Our target was the transcriptional repressor PaaX-like central Cas2-like domain-containing protein from the Parcubacteria group, or possibly one domain of it: MRRRGEILLKALEMFEEVVYTTADFTRAFLSSTKSDYRPLHNFVPEPHKTIAGDIKRNMALKEMEAREKQKVYNLISYLRKDGLIKMIKTGGESSWKITAKGEGKKENIKSQLSLLIPSRKYIPARSKETLIVSFDVPEKERRKREWLRTCLKNLGLKMLHKSVWMGRVRLPENFIDDLREYNLIPCLQIFSVTKTGTLKQLV

Our starting point was a 76-residue minibinder: SKKKKKKLKKYLKRLVVAILMVLFELLKEEGMDDDEEKKSIKNIKKDLIKYMKGQGVSTKEAEKIFKEAMKEVKKQ

Computed backbone of the complex, before any changes:
């Protein structure tokens, strides 16, 4: 489940845009996630029965609100401890600002979330020539390697080896563009082979 | 940098095996005769040697890699 990465990304995006006090961030963050994140925040307010039923419902809502506030305080503490945000003082008031490390973390999470499940379907064109894709992706980039394999499989290429795939497919331009964006081109070798023994290097 | 060169040769051999496997599948599918097959193998060898030399191995090394890859593919 990618919810923790999405929560962290959202928080870092907010701190990149605006400097917040803890109180202001907590209010803004909870307001934005309530409408998008949890149907429980939208349940019908009125029980049919009694004033006692209303009191119990209101106490449950306050307890949920307190738990959610505590989760945001914990998030801020994590961000500070990991050096992703830092305290600054403006006019005697303490606020939080994103650091360079926090900006880097934001971009890393954004890239990783886009790679966990392919966000778009690539549509291959058929080709008379046989395409061979060979790749050598570093171990630290394992998520990109798994994404690449999934893409090659979905494009209809056949695996000859974990890092060598083939098929009578022309790779769509949007797939090539994504390979560039993810810096995978240097890890790739792409060839076409004909029955007459002609080898062309495409990448 | 003996270690880097050894890695390169190992990578190149794997790549050449894959390319030859593809060529043999194409030759099989098209029902090519022995003369056409020999010509295609000669052509791909020329292109593979050129490619491998561009990657930094000598002609002698490239020919050795090709020979070993062919042996491996025919074993399968």
């Amino acid at each position: 489940m990618r919810r923790r990465g999405e929560i962290l990304l959202k928080a870092l995006e907010m701190f990149e845009e605006v400097v917040y006090t803890t109180a202001d961030f907590t209010r803004a963050f909870l307001s934005s996630t309530k409408s998008d994140y949890r149907p429980l925040h939208n349940f019908v307010p009125e029980p049919h029965k009694t004033i006692a039923g209303d009191i119990k419902r209101n106490m449950a809502l306050k307890e949920m609100e307190a738990r959610e506030k505590q989760k945001v305080y914990n998030l801020i503490s994590y961000l500070r401890k990991d050096g992703l945000i830092k305290m600054i003082k403006t006019g005697g008031e303490s606020s939080w600002k994103i650091t360079a490390k926090g900006e880097g973390k934001k971009e890393n999470i954004k890239s990783q979330l886009s790679l966990l499940i392919p966000s778009r379907k690539y549509i291959p064109a058929r080709s008379k020539e046989t395409l061979i894709v060979s790749f050598d992706v570093p171990e630290k980039e394992r998520r990109k390697r798994e994404w690449l394999r999934t893409c090659l499989k979905n494009l209809g290429l056949k695996m000859l080896h974990k890092s060598v795939w083939m098929g009578r497919v022309r790779l769509p331009e949007n797939f090539i563009d994504d390979l560039r964006e993810y810096n995978l081109i240097p890890c790739l070798q792409i060839f076409s082979v004909t029955k007459t023994g002609t080898l062309k290097q495409l990448v | 940098s003996k270690k880097k060169k050894k890695k390169l040769k190992k990578y190149l051999k794997r790549l050449v095996v894959a390319i030859l496997m593809v060529l043999f599948e194409l030759l099989k599918e098209e029902g090519m005769d022995d003369d056409e097959e020999k010509k295609s193998i000669k052509n791909i060898k020329k292109d593979l040697i050129k490619y491998m030399k561009g990657q930094g191995v000598s002609t002698k090394e490239a020919e050795k890699i090709f020979k070993e890859a062919m042996k491996e593919v025919k074993k399968q």

The site lay across the target's strands and adjoining loops. The binder's first helix set Leu15, Ile19 and Val22 against a hydrophobic surface that included target Ile132, Met166 and Phe191, while its second helix ran along target Lys195 to Leu199. Nothing was measured in a laboratory: every structure and outcome was computed. Each candidate was made from, and compared with, the best design so far, which I'll call the template.

The first candidate, D47M, performed about the same as the template in silico. Binder Asp47, on the second helix, had hydrogen-bonded to the backbone of target Leu199. Methionine gave up that bond but lay against target Thr198 and Leu199, perhaps an even trade.

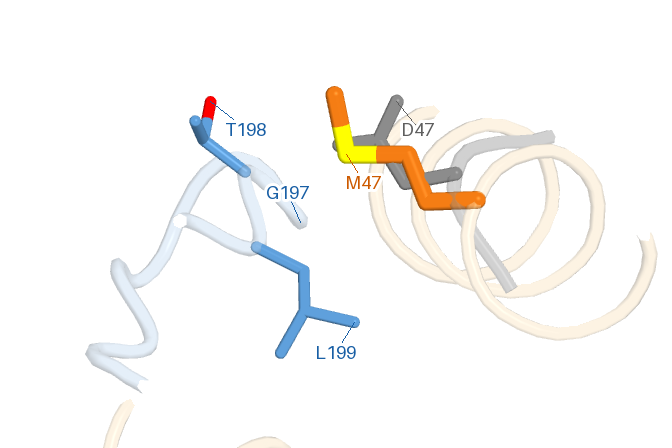
D47M is shown beside target Gly197, Thr198 and Leu199, with the old side chain gray, the new one orange and target residues blue. Dashes in these pictures mark polar contacts in a single prediction; the text counts only contacts that most of the models share.

S40A+I44M also left predicted binding essentially unchanged. Alanine at binder position 40 lost serine's hydrogen bond to the backbone of target Lys195. Position 44 kept its bond to target Gly197, which joined two backbones and so needed no particular side chain.

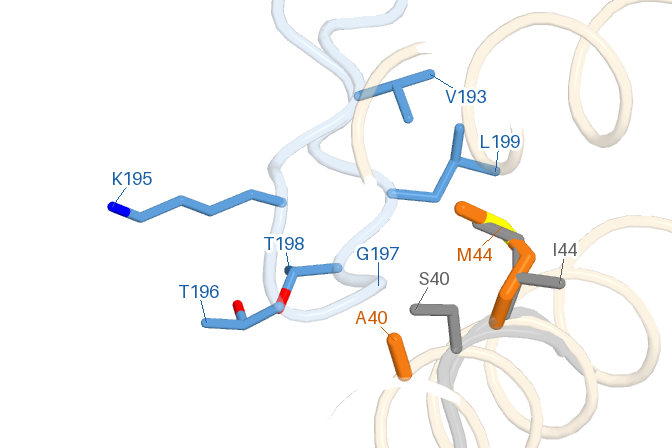
S40A+I44M is shown with target Val193 and Lys195 through Leu199.

E25M+Y51F was predicted to bind more tightly and became the template. On the first helix, Glu25 had made no lasting contact, whereas methionine reached target Met166. On the second, phenylalanine gave up tyrosine's hydrogen bond to target Gln189 and rested against Gln189, Phe191 and Gln201. Both mutations plausibly improved nonpolar packing, but neither was tested alone.

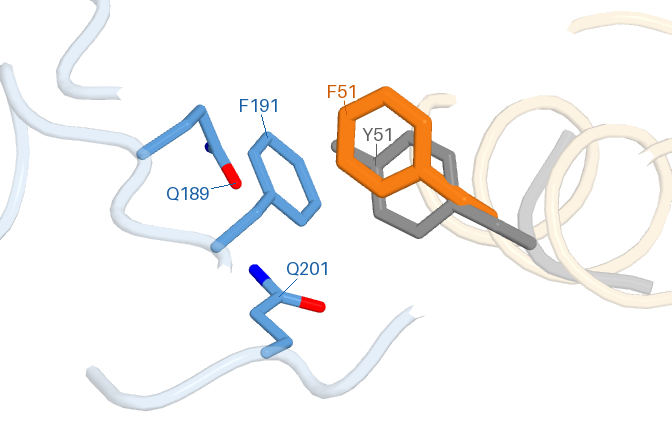
Y51F is shown with target Gln189, Phe191 and Gln201.

L23A+I44E underperformed badly in silico. Binder Leu23 had touched target Lys195, and binder Ile44 had sat against target Gly197. The new complex could not be modelled reliably, leaving no contacts to compare. Shrinking one hydrophobic side chain and charging another may have disturbed how the helices packed.

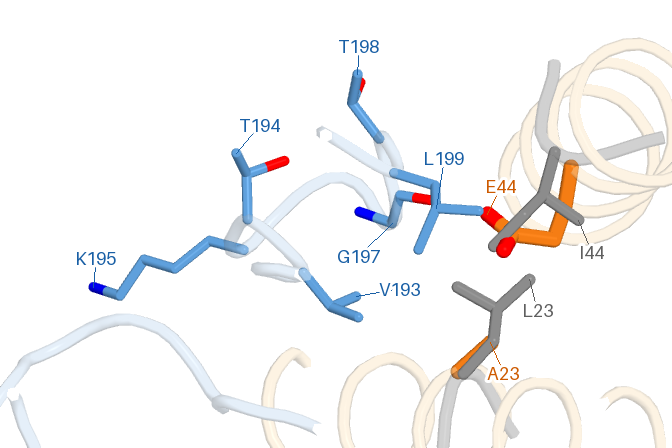
L23A+I44E is shown with target Val193 through Lys195 and Gly197 through Leu199.

With S40A+V57L, the prediction hardly moved. Binder position 57, in a loop, had no stable target contact before or after. Binder Leu23 slipped off target Lys195, and position 40 again lost its hydrogen bond, which suggested that the bond was dispensable.

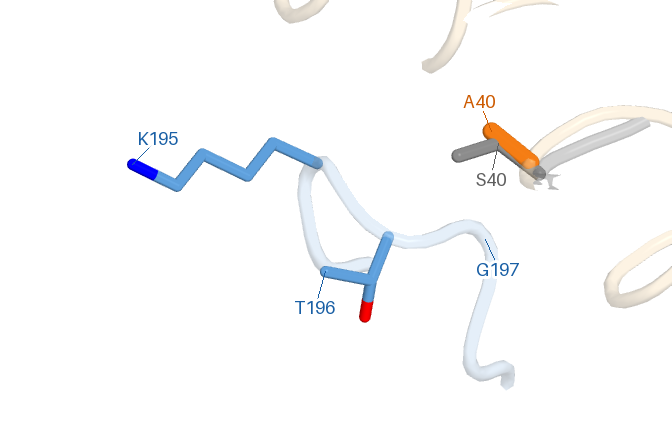
S40A is shown with target Lys195, Thr196 and Gly197.

L26F+E30Y, late in the first helix, was predicted to bind more weakly. Phenylalanine kept leucine's contacts and added target Thr130, but tyrosine could not keep glutamate's salt bridge to target Lys195. The lost charge, the added bulk or both could have been responsible.

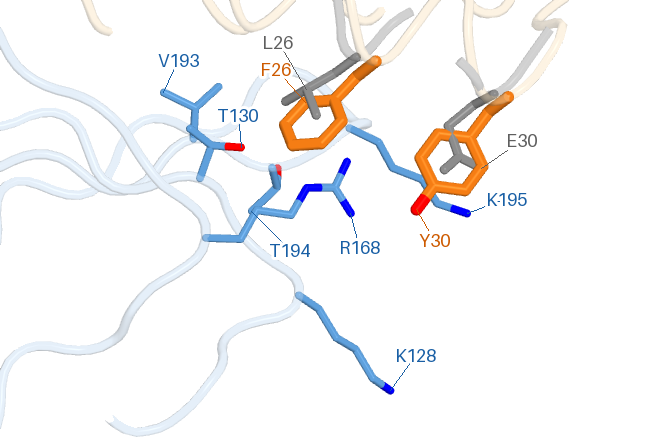
L26F+E30Y is shown with target Thr130, Arg168 and Val193 through Lys195.

E30D came out level with the template in silico. Although one carbon shorter, aspartate still formed the salt bridge to target Lys195, so either acid seemed to serve.

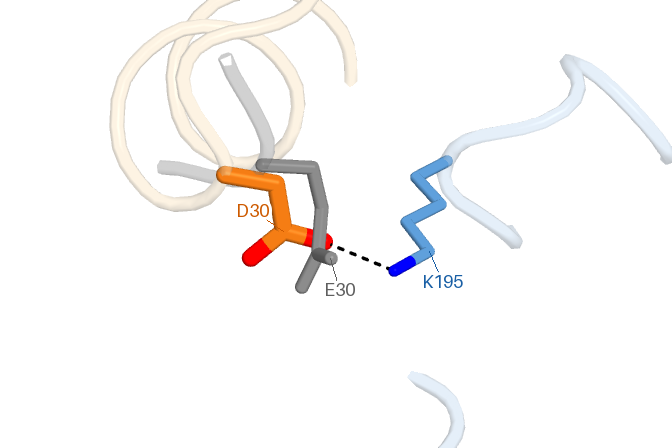
E30D is shown with target Lys195.

Y11K+Q55H made no clear difference to predicted binding. Binder position 11 exchanged a hydrogen bond to target Ser134 for a salt bridge to Asp136, and position 55 went from grazing target Gln189 to hydrogen-bonding with it. Such polar contacts may gain little because they compete with water.

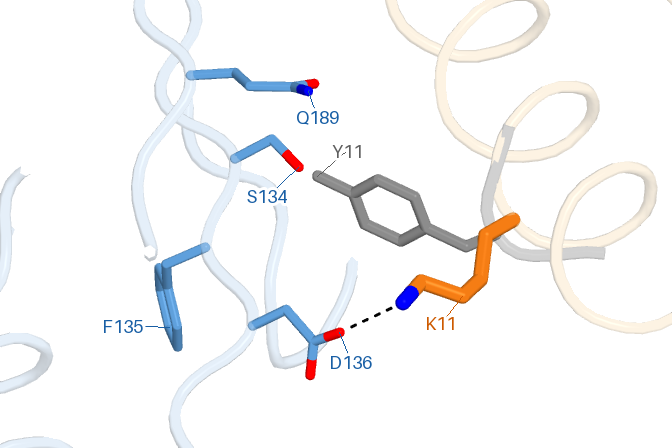
Y11K is shown with target Ser134, Phe135, Asp136 and Gln189.

K39Q was likewise neutral in silico. Neither lysine nor glutamine at this second-helix position engaged the target consistently.

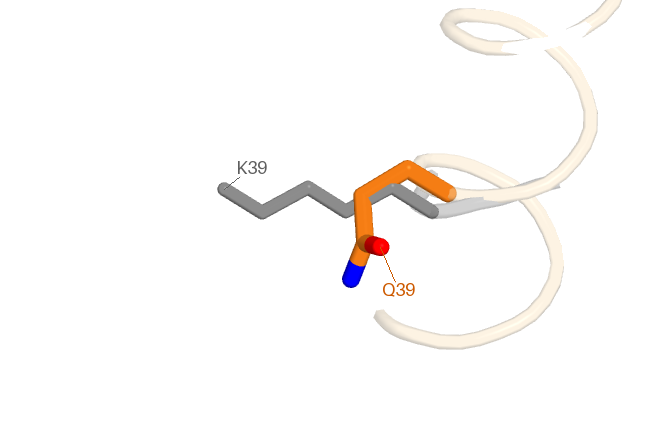
K39Q is shown with no target residue near enough to draw.

L23A+M25Y was predicted to bind far more weakly. Binder Ala23 no longer reached target Lys195, and binder Tyr25 only brushed target Met166. The losses spread: binder Leu26 left target Thr194 and Lys195, and binder Ser40 left target Thr196. Both candidates carrying L23A had now fared poorly, though each had a second mutation that could share the blame.

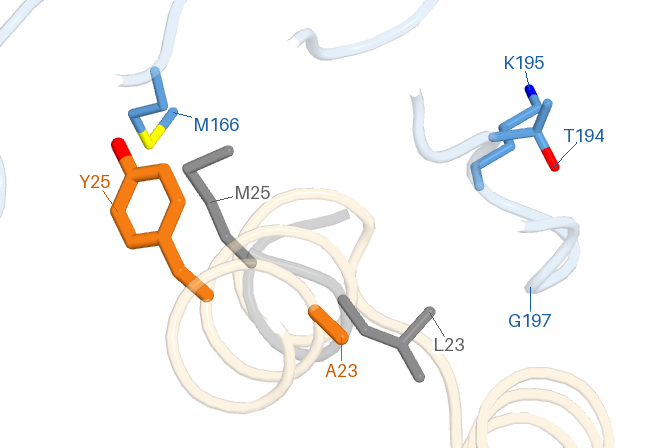
L23A+M25Y is shown with target Met166, Thr194, Lys195 and Gly197.

F51R underperformed the template in silico. Arginine hydrogen-bonded to target Gln201 and the backbone of Leu199, but abandoned the ring's contacts with Gln189 and Phe191. Binder Ile19 also came away from target Phe191, and binder Asp47 stopped resting against target Leu199. The new bonds apparently did not repay the lost packing.

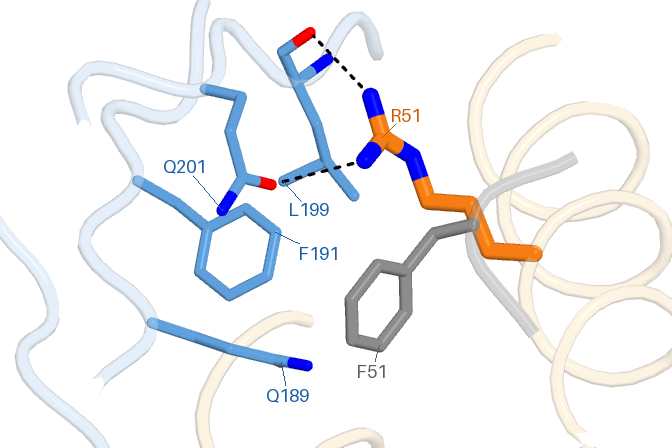
F51R is shown with target Gln189, Phe191, Leu199 and Gln201.

K9M+L26I outperformed the template in silico and replaced it. Binder position 9 made no persistent target contact in either form. At position 26, isoleucine kept target Val193 and Lys195 and exchanged Thr194 for Thr130. Its branching close to the backbone may have suited that surface, although an indirect contribution from binder Met9 remained possible. Binder Leu23 lost touch with target Lys195 here too, so that contact alone was unlikely to explain the L23A results.

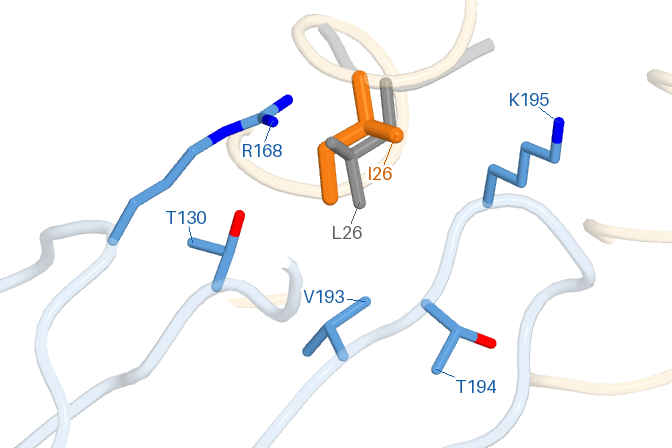
L26I is shown with target Thr130, Arg168 and Val193 through Lys195.

V22Q was predicted to bind much more weakly. Binder Val22 had nestled against target Thr130, Ile132 and Met166. Glutamine lost Ile132, and binder Met25 parted from target Met166, although binder Ile44 gained target Leu199. A longer, polar side chain was probably a poor match for this largely hydrophobic patch.

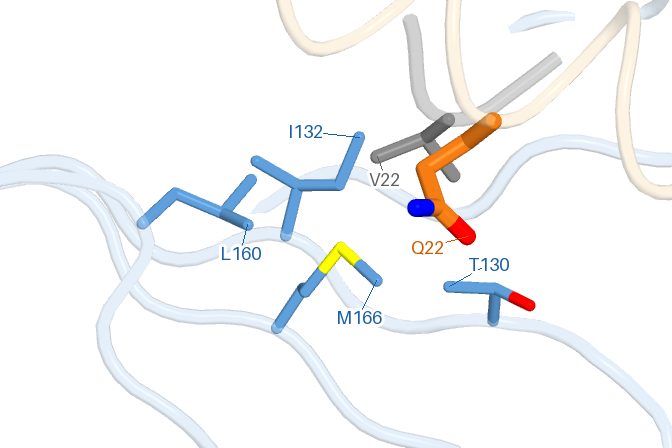
V22Q is shown with target Thr130, Ile132, Leu160 and Met166.

R14E+N43S roughly matched the template in silico. Binder position 14 let go of target His161, while binder Ala18 settled against target Val164. Serine at binder position 43 hydrogen-bonded to the backbone of target Gly197, where asparagine had used Thr196. These shifts may have been minor, or may have offset one another.

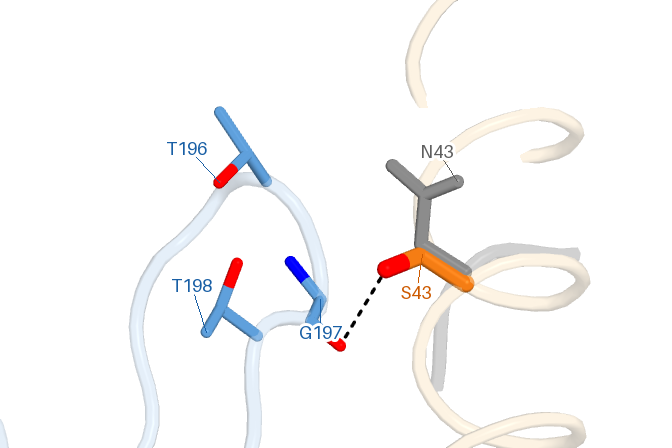
N43S is shown with target Thr196, Gly197 and Thr198.

I26Y underperformed by a wide margin in silico. Tyrosine kept isoleucine's contacts with target Val193 and Lys195, added Thr194, and hydrogen-bonded to Thr130 and the backbone of Val193. Other binder residues gained contacts too, so the contacts did not explain the result. The ring may have been too bulky, which would also fit the weaker prediction for L26F+E30Y.

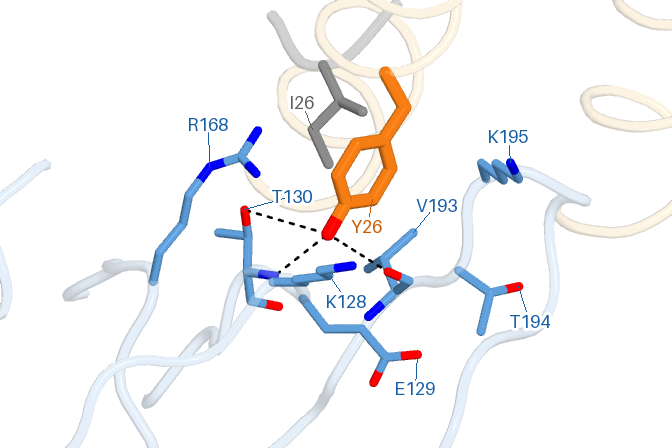
I26Y is shown with target Lys128 through Thr130, Arg168 and Val193 through Lys195.

With A18Y, the binder was predicted to bind more tightly, and this candidate became the template. Alanine, on the first helix, had only grazed target Leu160 and Val164. Tyrosine lay against both and against His161, probably filling space that a methyl group left open.

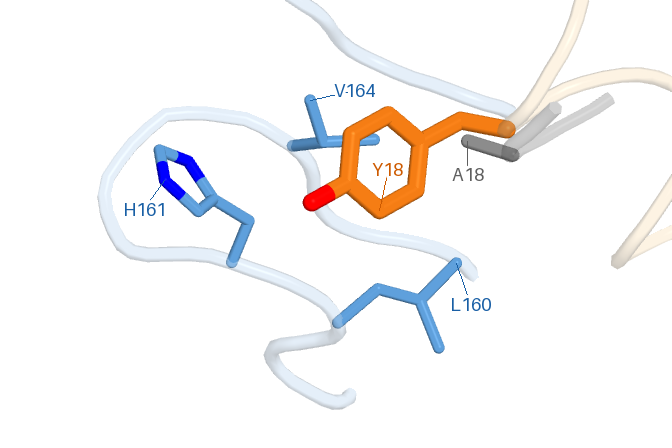
A18Y is shown with target Leu160, His161 and Val164.

I19Y+V22A sharply underperformed in silico. Binder Tyr19 gained a hydrogen bond to target Ser134 but lost Leu199, and binder Ala22 fell short of target Thr130. Binder Leu15 and Phe51 each lost a contact, while Tyr11 and Met25 each gained one. Enlarging one central side chain and shrinking its neighbor may have shifted the helix on the strands.

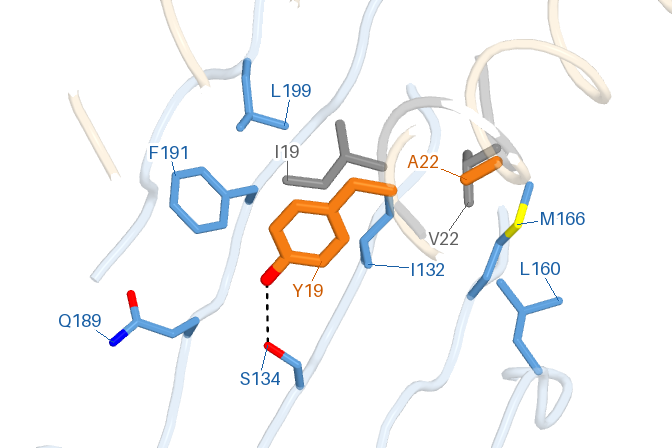
I19Y+V22A is shown with target Ile132, Ser134, Met166, Phe191 and Leu199.

The best design overall carried K9M+A18Y+E25M+L26I+Y51F. Its interface was modelled with confidence, and it was predicted to bind far more tightly than the starting design.

Here is its sequence: SKKKKKKLMKYLKRLVVYILMVLFMILKEEGMDDDEEKKSIKNIKKDLIKFMKGQGVSTKEAEKIFKEAMKEVKKQ

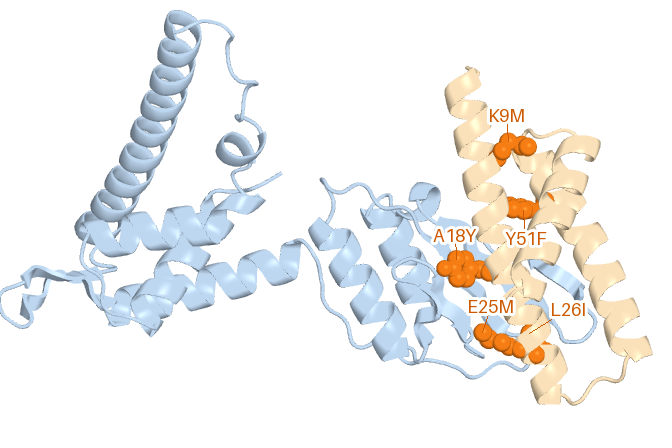
The whole final complex is shown with the target pale blue, the binder pale orange and the side chains changed by K9M+A18Y+E25M+L26I+Y51F as orange spheres.

So what did this target want from a binder? The predictions favored a closely fitted hydrophobic face on the first helix: Leu15, Ile19, Val22 and Ile26, covering target Thr130, Ile132, Met166, Phe191 and Val193. They favored rings at two flanking binder positions, Tyr18 against target Leu160, His161 and Val164, and Phe51 against target Phe191. Binder Met25 was also retained, though among the retained mutations only A18Y showed a gain on its own.

Around that core, the favored designs kept an acid at binder position 30 for target Lys195, and a hydrophobic residue at position 44 whose backbone bonded to target Gly197. Polar contacts at the rim were largely exchangeable. The predictions argued against glutamine at binder position 22, tyrosine at 26 and arginine at 51. With less certainty, since these mutations came in pairs, they also discouraged shrinking 22 or 23, charging 44, and placing tyrosine at 19, 25 or 30.